# Reading an antibody interface on a DUF86 protein, one mutation at a time

The target was a DUF86 domain-containing protein from Coriobacteriia, and the binder was an antibody Fv made of a heavy chain (HC) and a light chain (LC).

Target sequence: MKTDIYRLERVSAIGHQLLSVVAQEGINQEAIMEDFKLQWMVATPLFDIGEQVNCLSDELIASYADQPWSSIAGLRHRLVHNYEGTNWRMIGAVIEQELPLFIARVDEILQELRSA

Starting binder sequence, HC then LC: VH: QVQLQQSGAELMKPGASVKISCKATGYDFASDFMEWVKQRPGHGLEWIGEIAVLFGTTNYNEKFKGKATFTADTSSNTAYMQLSSLTSEDSAVYYCAREDQTYIASGIYWGQGTSVTVSS VL: DIKMTQSPSSMYASLGERVTITCKASQDISNYLSWFQQKPGKSPKTLIYRASNLLDGVPSRFSGSGSGQDYSLTISSLEYEDMGIYYCLQTRRHPETFGSGTKLEIK

A model of the two together, with the target as the first chain:
Amino acid sequence: MKTDIYRLERVSAIGHQLLSVVAQEGINQEAIMEDFKLQWMVATPLFDIGEQVNCLSDELIASYADQPWSSIAGLRHRLVHNYEGTNWRMIGAVIEQELPLFIARVDEILQELRSA
Amino acid sequence: QVQLQQSGAELMKPGASVKISCKATGYDFASDFMEWVKQRPGHGLEWIGEIAVLFGTTNYNEKFKGKATFTADTSSNTAYMQLSSLTSEDSAVYYCAREDQTYIASGIYWGQGTSVTVSS
Amino acid sequence: DIKMTQSPSSMYASLGERVTITCKASQDISNYLSWFQQKPGKSPKTLIYRASNLLDGVPSRFSGSGSGQDYSLTISSLEYEDMGIYYCLQTRRHPETFGSGTKLEIK
Repeated sequence: MKTDIYRLERVSAIGHQLLSVVAQEGINQEAIMEDFKLQWMVATPLFDIGEQVNCLSDELIASYADQPWSSIAGLRHRLVHNYEGTNWRMIGAVIEQELPLFIARVDEILQELRSA
Repeated sequence: QVQLQQSGAELMKPGASVKISCKATGYDFASDFMEWVKQRPGHGLEWIGEIAVLFGTTNYNEKFKGKATFTADTSSNTAYMQLSSLTSEDSAVYYCAREDQTYIASGIYWGQGTSVTVSS
Repeated sequence: DIKMTQSPSSMYASLGERVTITCKASQDISNYLSWFQQKPGKSPKTLIYRASNLLDGVPSRFSGSGSGQDYSLTISSLEYEDMGIYYCLQTRRHPETFGSGTKLEIK
């Protein structure tokens, strides 16, 4: 549990920083598909979030089974070192439609865990 | 080699529901969108919508909201489309298609089609 | 919705003839256009993606061109196996939309 809290704190920190960059740079599906610099900006944060989620305990995952933990962890396999092999339209959809909801829920989970 | 294998033809009664499957092989199923397309004689081709497989995120053509529902199962590499409240207007051939828009590999890869016939 | 106006709706052509089929979009689609061929009773087969890129395994007599709103598919020298219905598809904006098709017959 202490390790899980630390990892979720990293997910929250990285996630909020990424969402701030997305807003500041106007990153959306159309923009990310056309601009490799935007692709570079989002790749490492998304990979890092996936890595932290992959390391969460089975106990935490089971306690909050409503969240797409395996899908988030799966981002690691769908991000590549170069932009040619990655489906940037899919990554853009994740950033626009899934990531904000996930990070907000991570913040709620952290509040619950710190209150216990 | 990319292959999309769809479930077989369906003969259905009005008011029923049908679920069409599309099994993907030869690529990373979870990395892409799966598209669904309707073809009726005399009505051309219509995009029903898509699913971003990894998260199950869906985008529907407004015309088909409430008619079509998409799901995907990454453990079996299979996408599904359910059509509800069937009428004769739903009699068509339905295709799944993988749209690959990466720089390395591109194009639209089609399933073989699933014929749905709705009769009284 | 982006309307795709495809022409002609049908045509007859001779073996070896140069054939051109056009699609006009109601607004700029920035080369997010595909061409595909469908034979009777068969699923579609993609020929061209992103306006001008030939899909692997497609004969080099096929080519795509255009930009903005205006796109063309060209068959440099028609062969018997090229008979079928040709469609364009724009994938720039949802809903994705198809041209009405061009039936190509050999006389």

Residues are numbered sequentially along each chain. Every structure, contact and outcome described here was computed, not measured, so whether any of these designs really binds is unknown.

The site on the target was mostly helical. One part offered a greasy surface, with Leu75, Met90, Ala93 and Val94 lying near the small polar Ser71. Around it sat charged residues of both signs: Arg78 and Arg89 were positive, while Glu30, Glu34 and Glu98 were negative. A loop contributed Pro68, and another contributed Thr86 and Asn87.

In the starting model, the heavy chain did most of the work. HC Phe55 and HC Leu54, in CDR-H2, covered the greasy surface, and HC Phe33, in CDR-H1, lay against target Arg89 and Met90. Acidic residues faced the arginines: HC Asp28 paired with Arg78, and HC Glu35 and HC Glu50 with Arg89. On the other side, LC Arg92 formed a salt bridge with target Glu30.

Each variant below carried one mutation and was compared with the incumbent, the best design at that point. A variant replaced the incumbent only if it was predicted to be better. Before reading each result, try to guess it from the chemistry of the swap.

## 1. HC F55W

This mutation enlarged an aromatic residue in CDR-H2, and its predicted effect was negative, so the incumbent stayed. HC Phe55 had rested on target Pro68, Ser71, Ile72, Leu75, Val94 and Glu98. Tryptophan kept most of that surface and added Met90, but lost Pro68. Nearby, HC Leu54 lost its backbone hydrogen bond to Ser71 and its contact with Met90. A likely reason is size: the larger ring system may have fitted only by disturbing its neighbour.

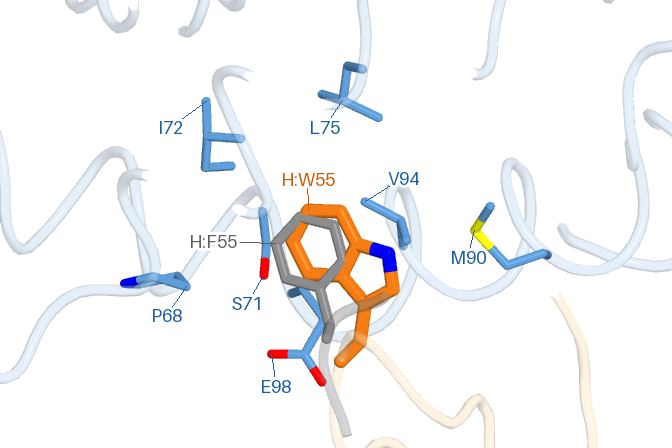
Close-up of HC F55W, with the old side chain in gray, the new one in orange and target residues, including Ser71, Leu75, Met90 and Glu98, in blue. In every panel, a dashed line is a polar contact in that particular model; the text counts only contacts that most of the models share.

## 2. HC T57R

Here a small polar residue in CDR-H2 became a long, positively charged one. The predicted effect was positive, and this variant became the new incumbent. HC Thr57 had touched target Gln97 and formed a hydrogen bond with Glu98. Arginine kept the contact with Gln97 and formed a salt bridge with Glu98. Opposite charges probably made this a stronger partnership, enough to outweigh a few contacts lost elsewhere, among them HC Leu54 against Arg78 and HC Phe55 against Leu75.

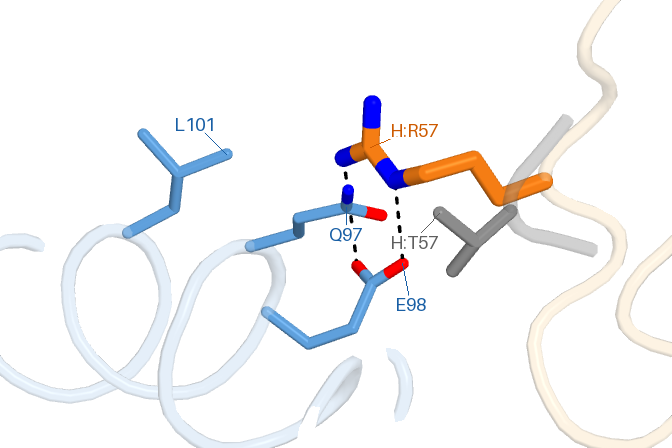
Close-up of HC T57R with target Gln97, Glu98 and Leu101.

## 3. HC F55Y

Adding a single hydroxyl group to HC Phe55 had a strongly negative predicted effect, and the incumbent was kept. The phenylalanine had been lying against target Pro68, Ser71, Ile72, Val94 and Glu98. With tyrosine, the model gave no reliable placement, so there were no new contacts to interpret. One plausible inference is that the added polar group was poorly suited to a largely greasy surface. Together with the tryptophan result, this suggested that the position tolerated little change, even among aromatic residues.

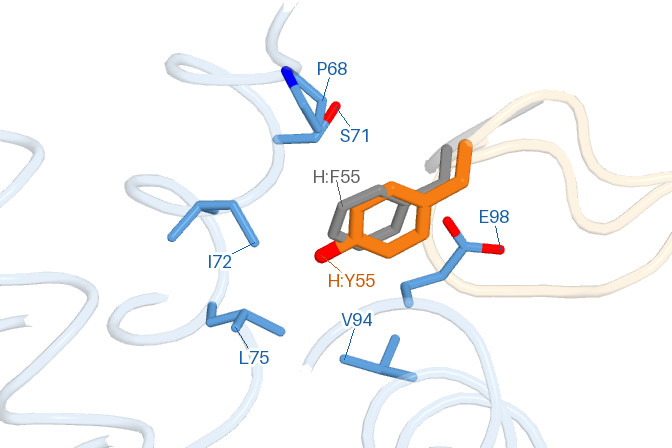
Close-up of HC F55Y with target residues including Pro68, Ser71, Ile72, Val94 and Glu98.

## 4. HC F33L

This mutation in CDR-H1 exchanged an aromatic ring for a smaller, still greasy side chain. The predicted effect was negative, and by a wide margin, leaving the incumbent in place. HC Phe33 had covered target Arg89 and Met90, but the leucine variant yielded no dependable pose. Since leucine is also hydrophobic, greasiness alone was apparently not enough here; the size or the flat aromatic face of phenylalanine may have mattered.

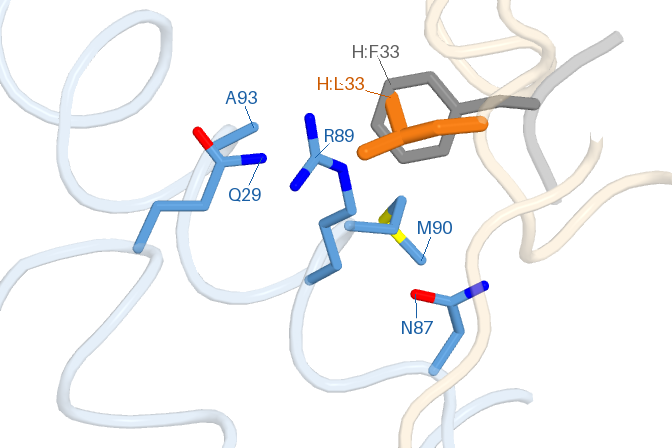
Close-up of HC F33L with target residues including Asn87, Arg89, Met90 and Ala93.

## 5. HC F33Q

At the same position, glutamine replaced the ring with a polar, uncharged chain. Again the predicted effect was strongly negative, and the incumbent did not change. The contacts at stake were the same, target Arg89 and Met90, and once more the model could not place the variant with confidence. Glutamine lacks both the aromatic ring and the greasy character of phenylalanine, which plausibly left Met90 without a suitable partner.

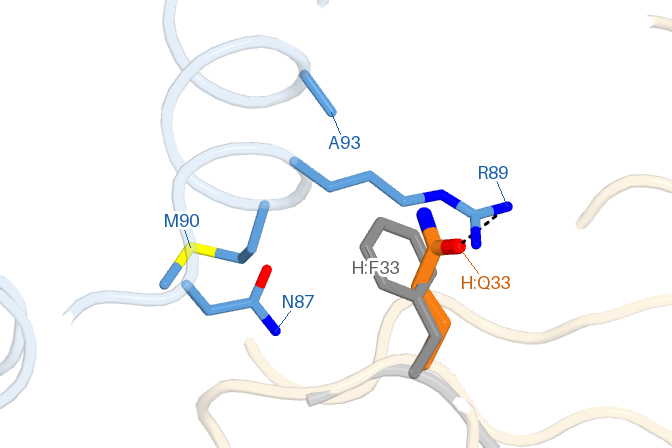
Close-up of HC F33Q with target Asn87, Arg89, Met90 and Ala93.

## 6. HC L54I

Leucine and isoleucine contain the same atoms in a different arrangement, yet the predicted effect of this CDR-H2 mutation was negative. The incumbent remained. Before the change, HC Leu54 touched target Ser71 and Met90, and its backbone formed a hydrogen bond to Ser71. HC Ile54 showed exactly the same contacts, so they do not explain the loss.

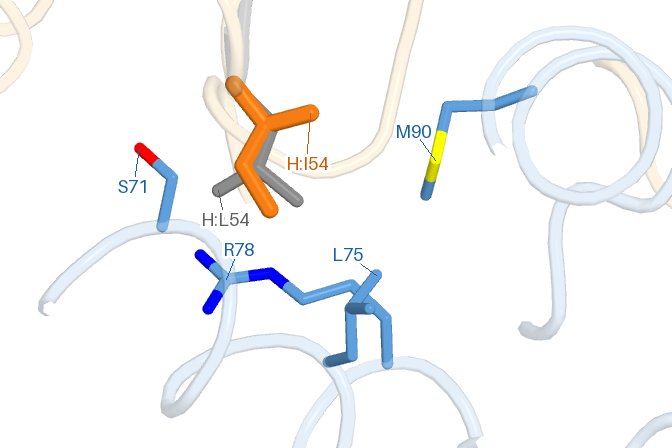
Close-up of HC L54I with target Ser71, Leu75, Arg78 and Met90.

## 7. HC L54Y

Putting a large aromatic residue with a hydroxyl group at this position had a strongly negative predicted effect, so the incumbent held. On paper, the tyrosine looked well connected: it touched target Ser71, Arg78 and Met90, and its side chain formed a hydrogen bond to the backbone of Ser71. It replaced a leucine whose own backbone had made the bond to Ser71. The extra bulk may have shifted the binder, since contacts changed as far away as the light chain, where LC Tyr32 moved from Met33 to Glu34. More contacts did not mean a better predicted interface.

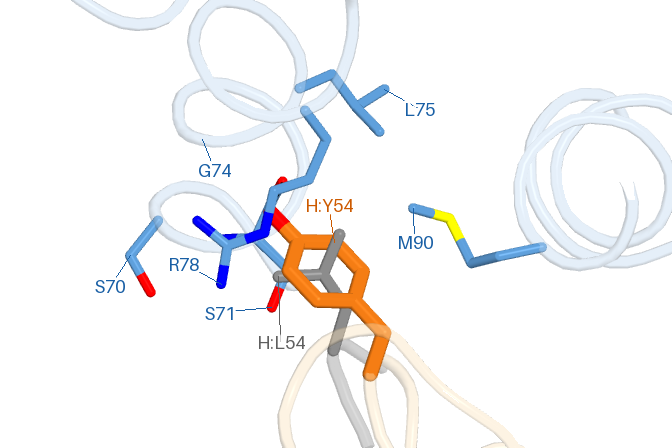
Close-up of HC L54Y with target residues including Ser71, Leu75, Arg78 and Met90.

## 8. HC D28E

Aspartate and glutamate carry the same negative charge, but glutamate is longer. The predicted effect of this CDR-H1 mutation was negative, and the incumbent was retained. HC Asp28 had held target Arg78 in a salt bridge, whereas HC Glu28 made only marginal contact with it. The backbone hydrogen bond from HC Ser31 to Asn87 also disappeared. The inference is that length mattered here as well as charge.

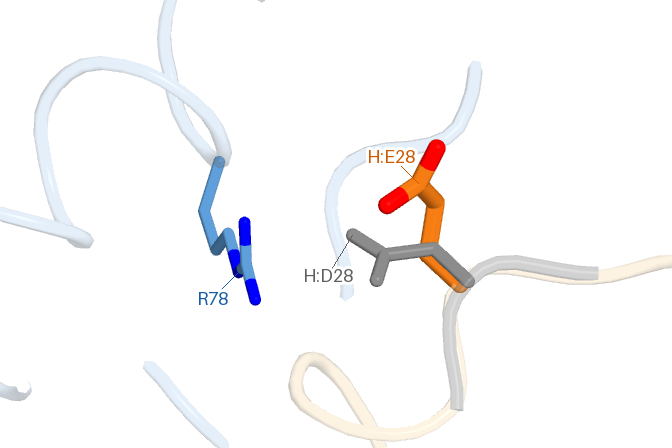
Close-up of HC D28E with target Arg78.

## 9. LC R92H

In CDR-L3, a long, positively charged arginine gave way to a shorter histidine. The predicted effect was neutral, so the incumbent stayed. LC Arg92 had formed a salt bridge with target Glu30, and LC His92 scarcely reached that residue. Losing a salt bridge without a predicted penalty suggests that this one contributed little overall.

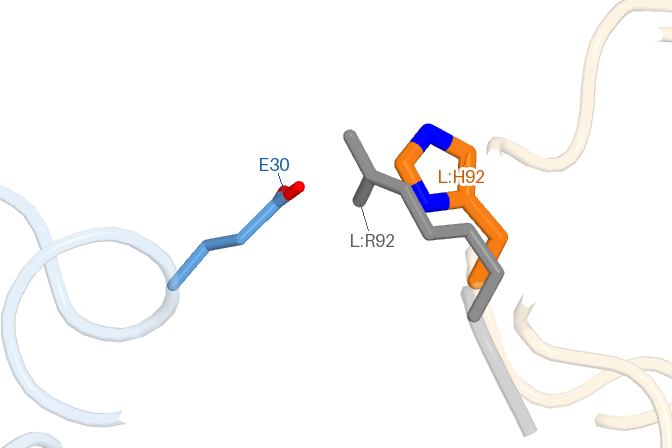
Close-up of LC R92H with target Glu30.

## 10. HC L54F

Phenylalanine tested an aromatic ring at HC position 54 without tyrosine's hydroxyl group. The predicted effect was strongly negative, and the incumbent was unchanged. HC Phe54 kept the backbone hydrogen bond to target Ser71 and the contact with Met90, and it gained Val94. However, its side chain no longer rested on Ser71, and neither did neighbouring HC Phe55. As with tyrosine, a ring was probably too bulky for a place that leucine filled well.

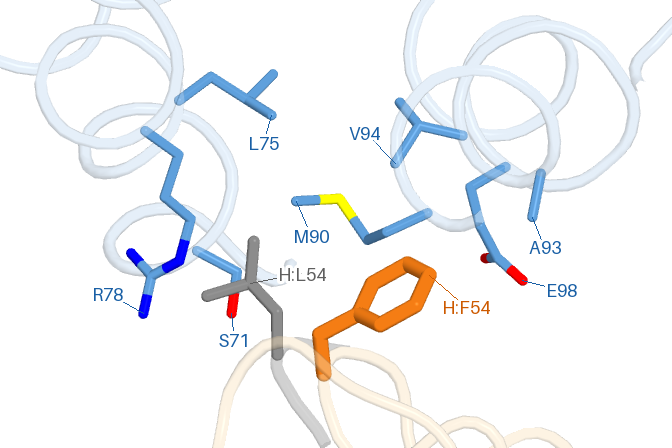
Close-up of HC L54F with target residues including Ser71, Met90, Val94 and Glu98.

## 11. HC Y103P

This CDR-H3 mutation swapped a large aromatic residue for a compact, rigid one. No predicted effect stood out in either direction, and the incumbent was kept. HC Tyr103 had made only slight contact with target Glu84 and Thr86, while HC Pro103 lay against Glu84 and Trp88. The new contacts brought no predicted gain, perhaps because they sat at a spot that added little to the interface.

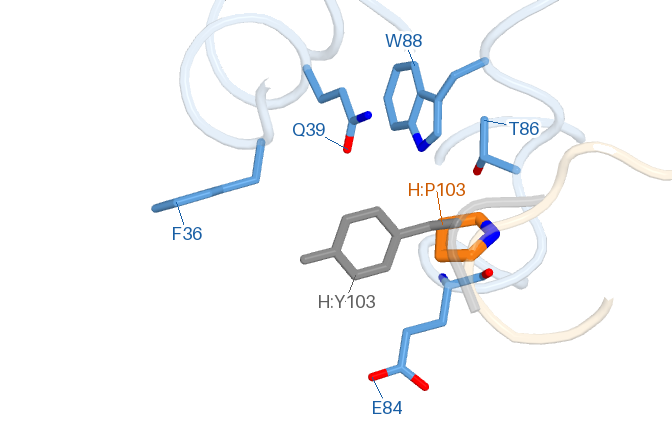
Close-up of HC Y103P with target residues including Glu84, Thr86 and Trp88.

## 12. HC Y103F

Removing only the hydroxyl group from the same tyrosine also had a neutral predicted effect, so the incumbent stood. The weak contacts with target Glu84 and Thr86 gave way to no lasting contact at all. That fits the proline result: in this incumbent, the side chain at HC position 103 seemed to matter little.

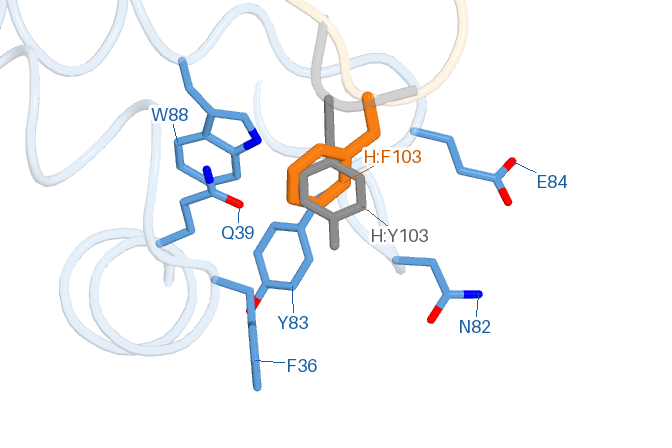
Close-up of HC Y103F with target residues including Phe36, Gln39, Glu84 and Trp88.

## 13. HC A30N

A tiny side chain in CDR-H1 became a larger, polar one, with a negative predicted effect. The incumbent therefore remained. HC Ala30 had only grazed target Arg78, and HC Asn30 rested against it more fully. The contacts offer no clear reason why this added touch should have come with a worse prediction.

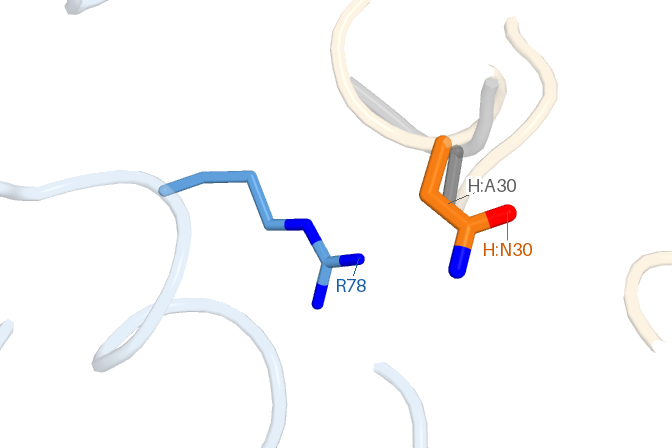
Close-up of HC A30N with target Arg78.

## 14. HC E99L

This CDR-H3 mutation replaced an acidic residue with a greasy one, and its predicted effect was positive. The variant became the new incumbent, carrying T57R along with it. HC Glu99 had formed a salt bridge with target Arg89, while HC Leu99 made no stable contact with the target. Instead, HC Asp100 took up a salt bridge with Arg89, and HC Glu35 gave up its own. HC Tyr103 also gained a side-chain hydrogen bond to the backbone of Gly85. Several acidic groups had been gathered around one arginine, so removing one may have eased repulsion between them.

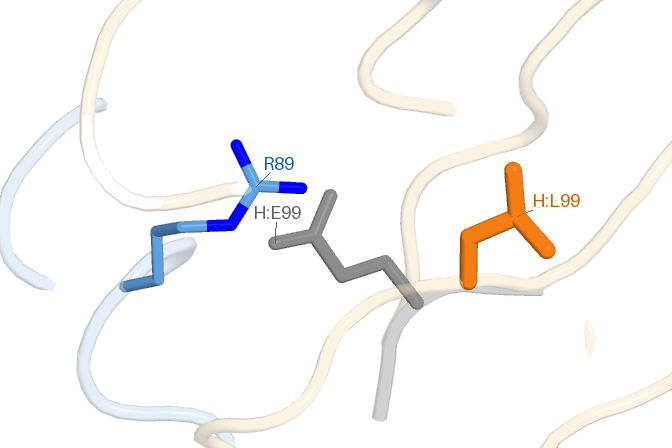
Close-up of HC E99L with target Arg89.

## 15. HC F33Q

The glutamine mutation was tried again, now in the new incumbent. Its predicted effect was still strongly negative, and the incumbent survived. HC Phe33 had covered target Arg89 and Met90; HC Gln33 barely met Arg89. Losses elsewhere included the HC Asp100 salt bridge with Arg89 and the HC Asp32 hydrogen bond to Asn87. A polar chain evidently remained a poor substitute for the aromatic ring, even with a different CDR-H3.

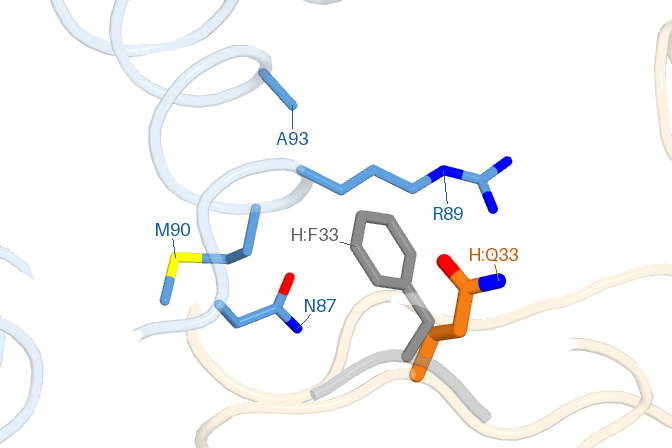
Close-up of HC F33Q in the later incumbent, with target Asn87, Arg89, Met90 and Ala93.

## 16. LC H94W

The last mutation placed a large aromatic residue in CDR-L3. The predicted effect was negative, so the incumbent was not replaced. Both LC His94 and LC Trp94 made only faint contact with target Arg89. What did change was next door, where LC Arg93 lost its salt bridge with Glu30. The bulk of tryptophan may have disturbed that neighbour while gaining nothing itself.

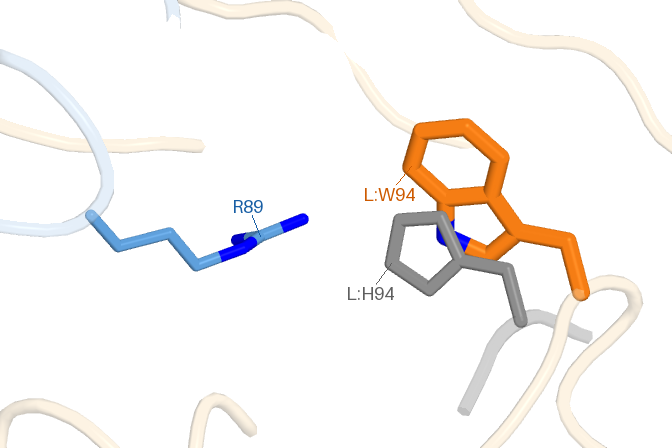
Close-up of LC H94W with target Arg89.

## The final design

The best design overall was the starting antibody with two heavy-chain mutations, T57R and E99L. It was predicted to be far better than the start, and its modelled interface was confident.

Final binder sequence, HC then LC: VH: QVQLQQSGAELMKPGASVKISCKATGYDFASDFMEWVKQRPGHGLEWIGEIAVLFGRTNYNEKFKGKATFTADTSSNTAYMQLSSLTSEDSAVYYCARLDQTYIASGIYWGQGTSVTVSS VL: DIKMTQSPSSMYASLGERVTITCKASQDISNYLSWFQQKPGKSPKTLIYRASNLLDGVPSRFSGSGSGQDYSLTISSLEYEDMGIYYCLQTRRHPETFGSGTKLEIK

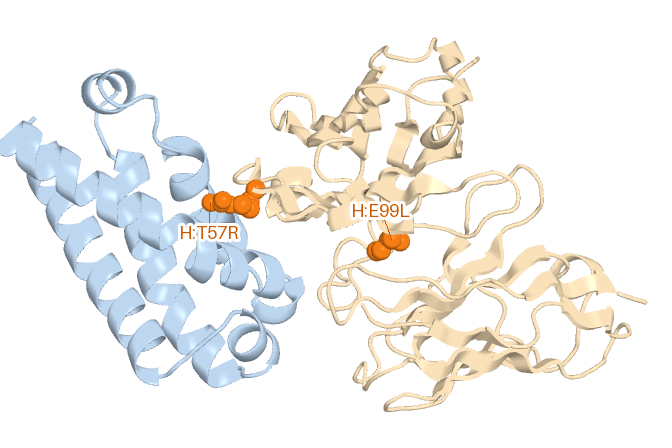
The whole final complex, with the target in pale blue, the binder in pale orange and the side chains that differ from the start as orange spheres.

## What this target wants from a binder

The predictions favor a heavy chain that covers the greasy surface with well-fitted side chains and meets the charges around it with opposite ones. HC position 55 favored phenylalanine over both larger tryptophan and more polar tyrosine. HC position 54 favored leucine: aromatic rings fared much worse, and even isoleucine fell short for reasons the contacts did not show. At HC position 33, phenylalanine was preferred for covering Arg89 and Met90, as neither leucine nor glutamine could stand in for it.

Charge was favored where it had a clear partner. Arginine at HC position 57 suited Glu98, and aspartate at HC position 28 suited Arg78 better than the longer glutamate. Around Arg89, more acid was not better: the predictions favored leucine over glutamate at HC position 99, with HC Glu50 and HC Asp100 left to pair with the arginine.

Some positions asked for less. HC position 103 tolerated proline and phenylalanine, and LC position 92 tolerated histidine, though all three were tested before E99L changed the surroundings. HC position 30 favored small alanine over asparagine, and LC position 94 favored histidine over bulky tryptophan.

The predictions advise against enlarging side chains that already fit, putting polar groups in place of the key phenylalanines, and judging a mutation by how many contacts it adds.